# A nanobody at the surface of an MmcQ/YjbR protein

The surface this nanobody covers is built from strands and neighboring loops, with a cluster of aromatic side chains bordered by charged and polar ones. It belongs to an MmcQ/YjbR family DNA-binding protein from Pseudomonadota. All structures and binding effects described here are computed, not measured.

Target sequence: MITRSEIFDYAEKKFDAKPDYPFEKFPHYAVLRHSDDDRWFGLVMDVAKDKLGLDGEGTVEVIDIKCHPQKVDDLKSKPGFRPAYHMNKEHWLTVVLDGSVSKDELFALLDESYELTK

Starting nanobody: EVQLVESGGGLVQAGGSLRLFCAASGFTVSSYNMAWLRQAPGKRREWVATILTSGSTLYADSVKDRFTISRDNAKNTVSLQMNSLKPEDTAIYFCARSDSDPPLARGGGFDYWGQGTQVTVSS

Numbering is sequential along each chain and follows no antibody scheme. Each variant is made from the current lead, initially the starting design, and compared with it.

At the start, the binder engages mainly through CDR3, its third variable loop. Binder D99 and D111 form salt bridges with target K66, while binder L104 lies against target F23, F26, Y29 and H86. From the framework, W113 rests on target D37 and R39.

## CDR3 along the target's H86–N88 loop

Predicted binding, given D101→T and P103→T in CDR3, drops. In the lead, D101 makes a backbone-to-backbone hydrogen bond with target H86, and P103 rests against target F26 and H86. The variant cannot be placed reliably, and neither mutation can be blamed alone.

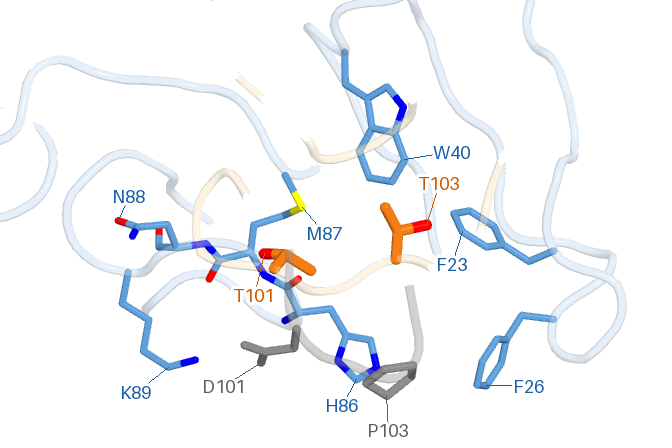
D101→T and P103→T overlaid on the lead's pose near target F26 and H86, with old side chains gray, new ones orange and target residues blue. Here and below, any dashes link polar atoms that lie close in one sampled model; only those that persist from model to model count as bonds in the text.

The computed effect of Y32→S in CDR1 with D101→F is a large reduction in binding. Binder Y32 only grazes target N88 and H91, whereas D101 lies directly against target H86. A phenyl ring may fit poorly there, but no dependable pose is available to show it, and Y32→S may contribute.

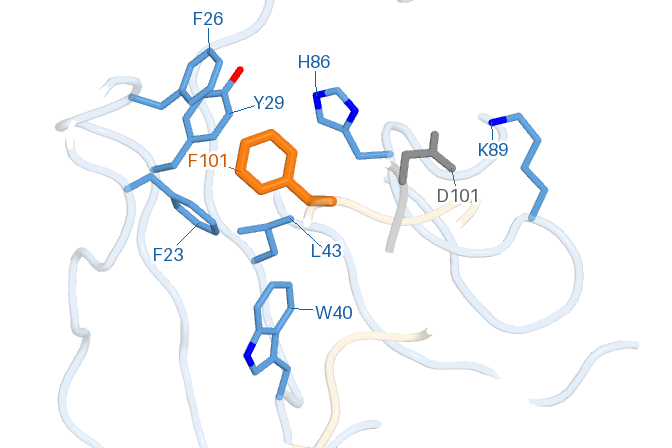
D101→F near target F26, H86 and K89.

With D99→G, the modeled binder appears to bind far less tightly. D99 pairs its charge with target K66, hydrogen-bonds to target W92 and the N88 backbone, and nestles against both residues. The variant's placement is uncertain, but glycine removes the whole side chain and probably loosens the loop as well.

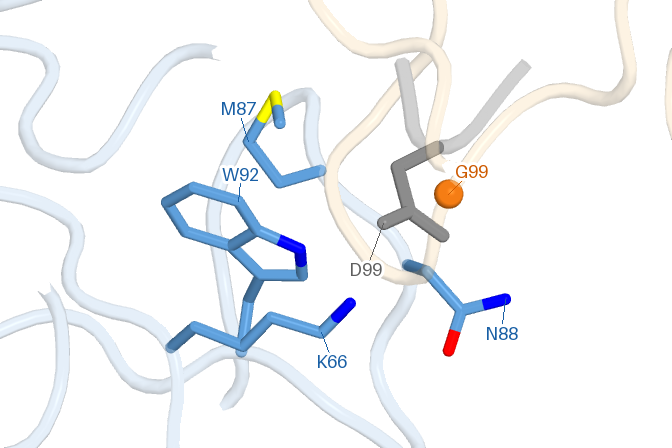
D99→G overlaid on the lead's pose, with target K66, N88 and W92.

The next mutation modeled is G108→A in CDR3, and it appears to impair binding. G108 only brushes target W40, and the variant has no reliable pose, so contacts do not explain the loss. This version of the loop may need glycine's small size or backbone freedom.

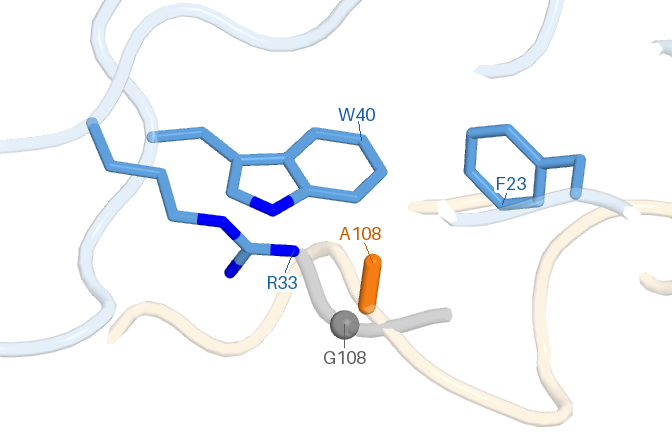
G108→A beside target F23, R33 and W40.

Given P103→V and G108→I, predicted binding falls. Branched hydrophobic side chains replace the proline against target F26 and H86 and the glycine near target W40. They may disturb the loop's shape, though the variant is not placed well enough to tell.

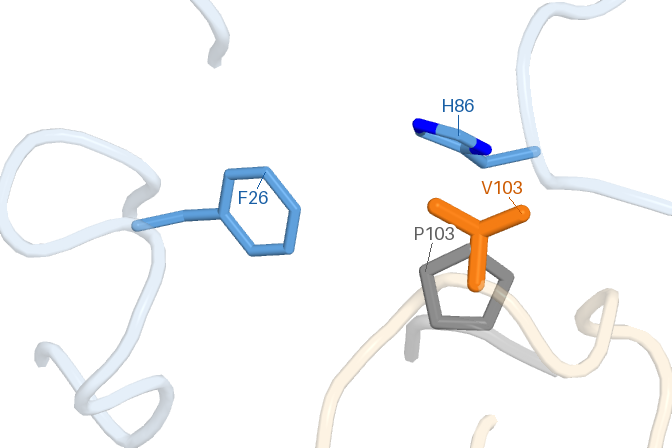
P103→V with target F26 and H86.

The predicted effect of D101→P, judged against the current lead, is a reduction in binding. No clear binding arrangement emerges. Proline removes both the carboxylate and the backbone NH and restricts the chain, any of which could upset the pairing with target H86.

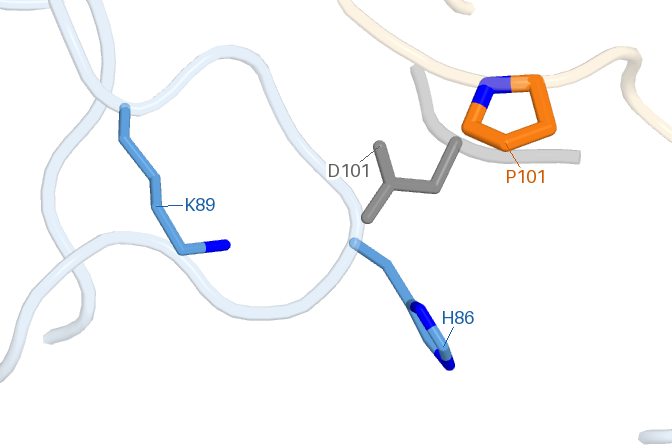
D101→P overlaid on the lead's pose beside target H86 and K89.

With S100→D and G109→A, both in CDR3, the binder is expected to bind much less tightly. S100 tucks against target W40 and M87, and G109 lightly touches the same tryptophan. A charge beside these largely nonpolar groups could be costly, but the pose is unresolved and the alanine may also matter.

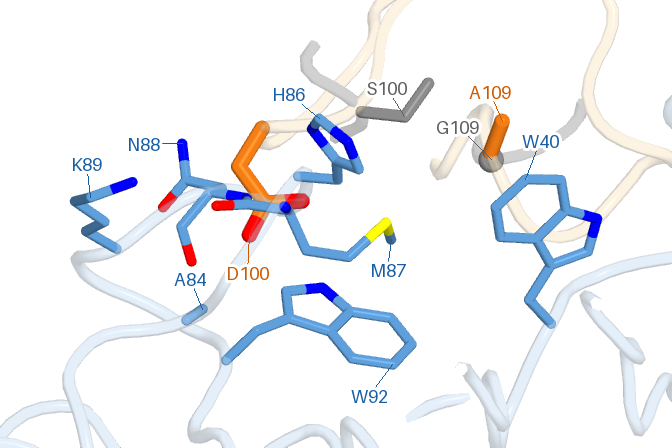
S100→D and G109→A overlaid on the lead's pose near target W40 and M87.

## CDR3 at the aromatic cluster

Modeled next is P103→E, and it appears to enhance binding greatly. Proline contacts target F26 and H86, while glutamate keeps only F26 in this model. Elsewhere, binder L104 gains packing against target W40, and binder D99 loses its packing against target N88. Glutamate forms no salt bridge, so it may instead help the loop settle while leaving its charge in water. Simply removing proline may not suffice, since the threonine and valine variants fare worse, although both carry a second mutation. This variant becomes the current lead.

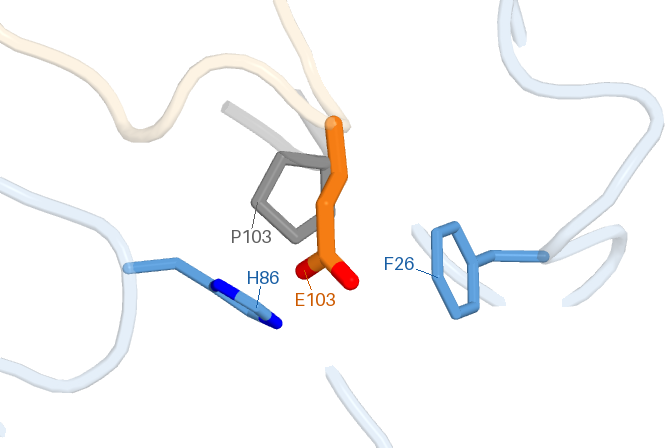
P103→E beside target F26 and H86.

Computed binding, given L104→I, drops sharply. Leucine touches target F23, F26, Y29, W40 and H86, and isoleucine keeps all but Y29. Binder S100 also loses target W40, while binder D99 gains a hydrogen bond to target N88. The two side chains are isomers, which points to shape: branching next to the backbone seems to suit this cluster poorly.

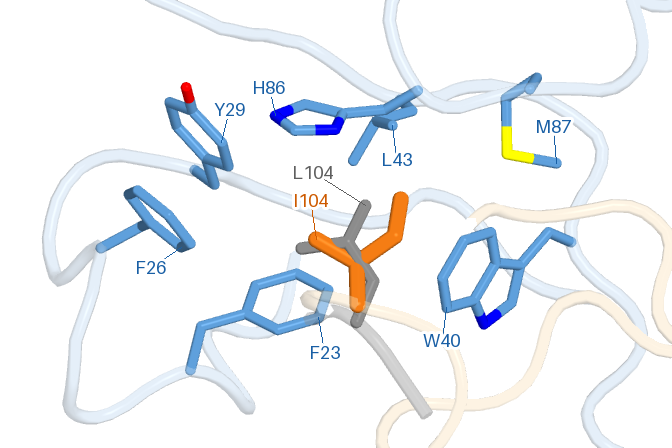
L104→I among target F23, F26, Y29, W40 and H86.

The predicted effect of G108→A with F110→N in CDR3 is about neutral. The A108 backbone hydrogen-bonds to target R33 and W40, and N110 settles against target W40 and M87, where F110 only skimmed target R39. These added contacts bring no clear gain, so the lead is unchanged. Alanine was unfavorable on its own earlier, and either E103 or N110 might account for its tolerance here.

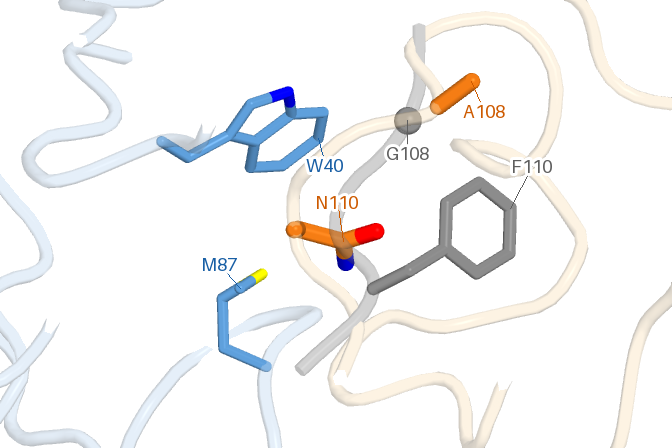
G108→A and F110→N with target W40 and M87.

With S100→T and D101→Y, the modeled binder appears to hold the target far less tightly. In the lead, S100 lies against target W40 and M87, and D101 now has a further hydrogen bond to target H86. The variant has no trustworthy pose. Every replacement of D101 accompanies a loss, suggesting that a small acidic residue suits the site, though only proline is tested alone.

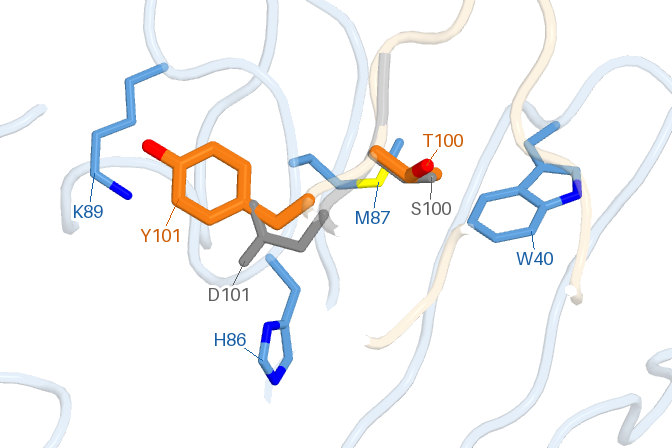
S100→T and D101→Y near target W40, H86 and M87.

The mutation modeled here is G108→F, and it appears to impair binding severely. Where glycine scarcely reached target W40, the ring lies against target P22 and F23, but binder D99 loses its salt bridge to target K66. Accommodating the bulk may shift CDR3 at the expense of a more valuable interaction.

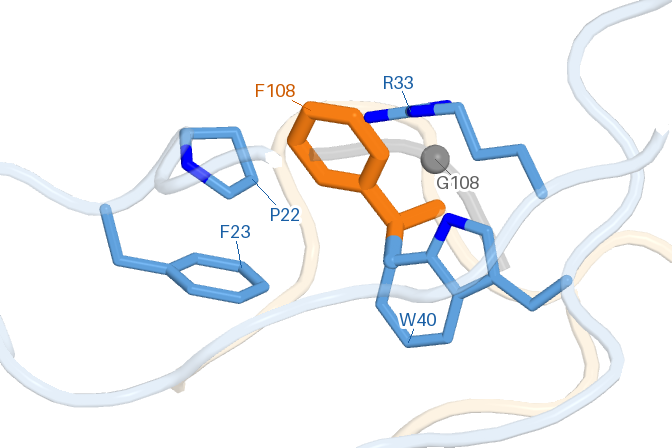
G108→F with target P22, F23, R33 and W40.

## CDR1, CDR2 and the middle of CDR3

Predicted binding, given N33→D in the binder's CDR1, rises. Neither residue makes a lasting contact with the target, so the effect is probably indirect. Binder D99 gains a hydrogen bond to target N88 and the G108 backbone gains one to target W40, while binder S100 loses its packing on that tryptophan. D33 joins E103 in the current lead.

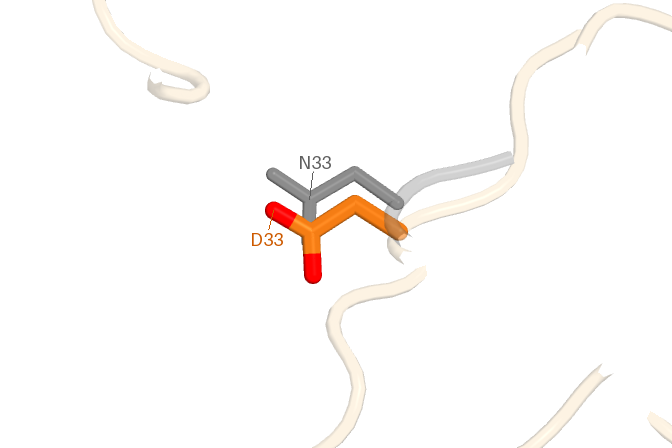
N33→D in the binder, with no target residue close enough to be drawn.

The computed effect of L104→Y is a large reduction in binding. Tyrosine keeps target F23, F26, Y29 and H86 and adds a hydrogen bond to the histidine, but loses target W40. Binder E103, which touches both F26 and H86 in this lead, separates from them, while framework R44 gains contact with target D38. As with isoleucine, part of the aromatic cluster is left untouched, which suggests that leucine's particular shape matters.

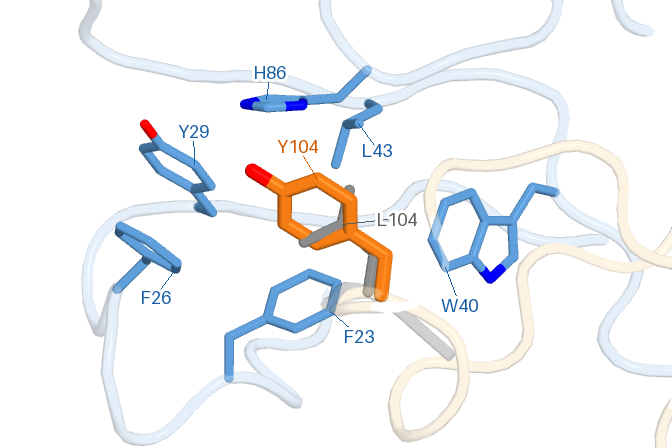
L104→Y among target F23, F26, Y29, W40 and H86.

With V29→F in CDR1 and S56→G in CDR2, the binder is predicted to bind more tightly. Neither position steadily touches the target before or after, so contacts do not explain the gain. Phenylalanine might improve the nanobody's internal packing, or glycine might ease a turn, but their contributions cannot be separated. Both are carried into the current lead.

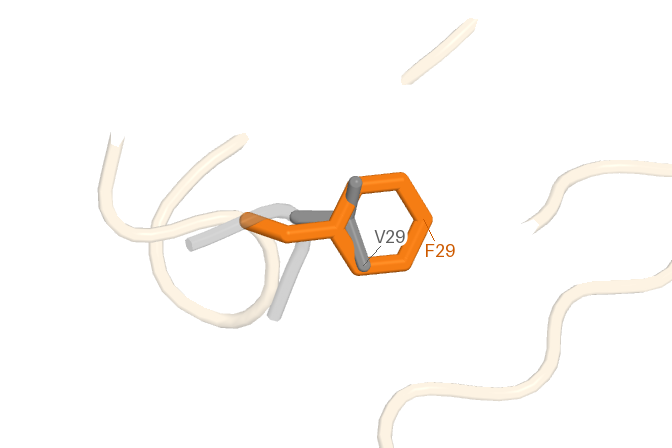
V29→F in the binder, with no target residue near enough to show.

Modeled together, P102→G and G107→Y in CDR3 appear to leave binding essentially unaffected. Position 102 has no persistent target contact in either form. The G107 backbone hydrogen-bonds to target R33 and W40, whereas tyrosine instead leans on target P22 and F23.

Other contacts shift too. Binder Y32 gains packing and a hydrogen bond with target H91, while binder E103 loses target F26 and binder R45 loses its hydrogen bond to target D37. A close approach of like charges disappears between binder R44 and target R33, and another appears between binder R97 and target K66. Gains and losses plausibly cancel, and the lead stays as it is.

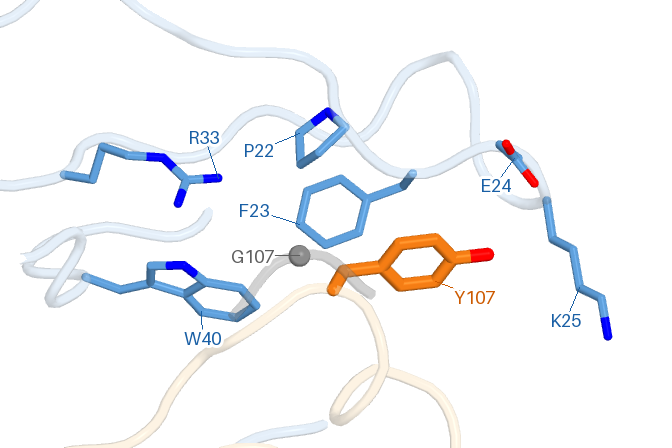
G107→Y near target P22, F23, R33 and W40.

## The CDR3 base near target R39 and K66

Given D111→I, predicted binding falls steeply. In the current lead, D111 makes a backbone hydrogen bond to target R39. Isoleucine preserves it and adds packing against target R39, W40, W92 and T117, while binder Y32 and Y112 gain hydrogen bonds to target E90 and K66, respectively. However, binder D99 loses its salt bridge with K66, as it does with G108→F. Extra hydrophobic contact seems a poor exchange for negative charge near this lysine.

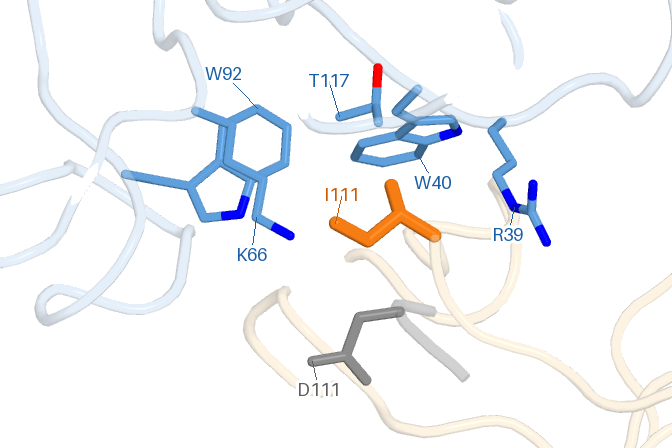
D111→I with target R39, W40, K66, W92 and T117.

The expected effect of D99→F with D111→L is a large reduction in binding. The variant finds no convincing position on the target. Both carboxylates are gone, and phenylalanine cannot reproduce D99's salt bridge to target K66 or its hydrogen bond to target W92. The result agrees with the single mutations at these positions.

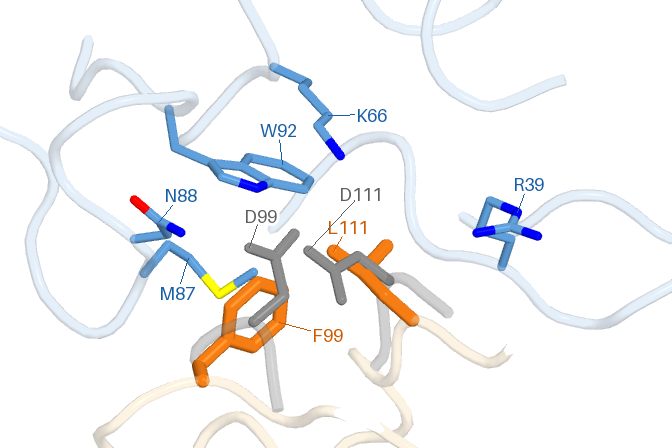
D99→F and D111→L overlaid on the lead's pose near target R39, K66 and W92.

## The interface as a whole

The best design of the series carries V29→F, N33→D, S56→G and P103→E. It is predicted to bind far better than the start, and its interface is modeled with confidence.

Final nanobody: EVQLVESGGGLVQAGGSLRLFCAASGFTFSSYDMAWLRQAPGKRREWVATILTSGGTLYADSVKDRFTISRDNAKNTVSLQMNSLKPEDTAIYFCARSDSDPELARGGGFDYWGQGTQVTVSS

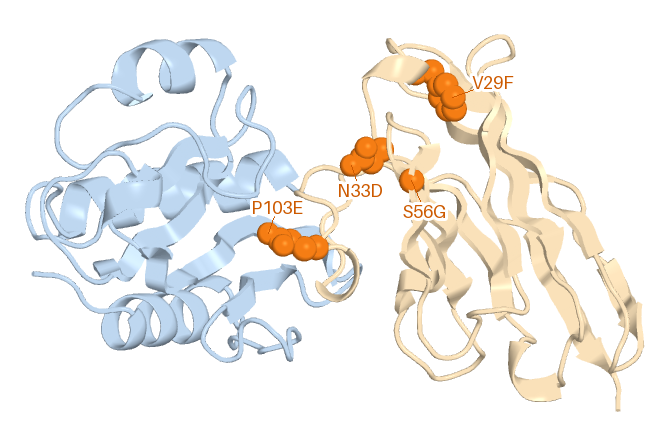
The final complex, with the target pale blue, the binder pale orange and the side chains that differ from the start as orange spheres.

The predictions favor a binder whose CDR3 both fills the aromatic cluster and satisfies the polar residues beside it. Binder position 104 prefers leucine, which reaches target F23, F26, Y29, W40 and H86 together. Position 99 prefers aspartate for target K66 and W92, and aspartate is also favored at 111, near target R39, and at 101, against target H86. Glutamate is favored over proline at 103. A small serine at 100 appears to suit target M87, although it is only varied alongside other mutations.

Around this core, binder G107 and G108 offer backbone hydrogen bonds to target W40, with glycine the safest choice at 108. Framework R44, R45 and W113 meet target D37 to R39 but are untested. Away from the contact surface, the predictions favor binder D33 and the pairing of F29 with G56.

They disfavor bulk at 108, isoleucine or tyrosine at 104, and hydrophobic replacements for the CDR3 aspartates. Added packing is not enough in itself: wherever it comes at the cost of the salt bridge from binder D99 to target K66, predicted binding is much weaker.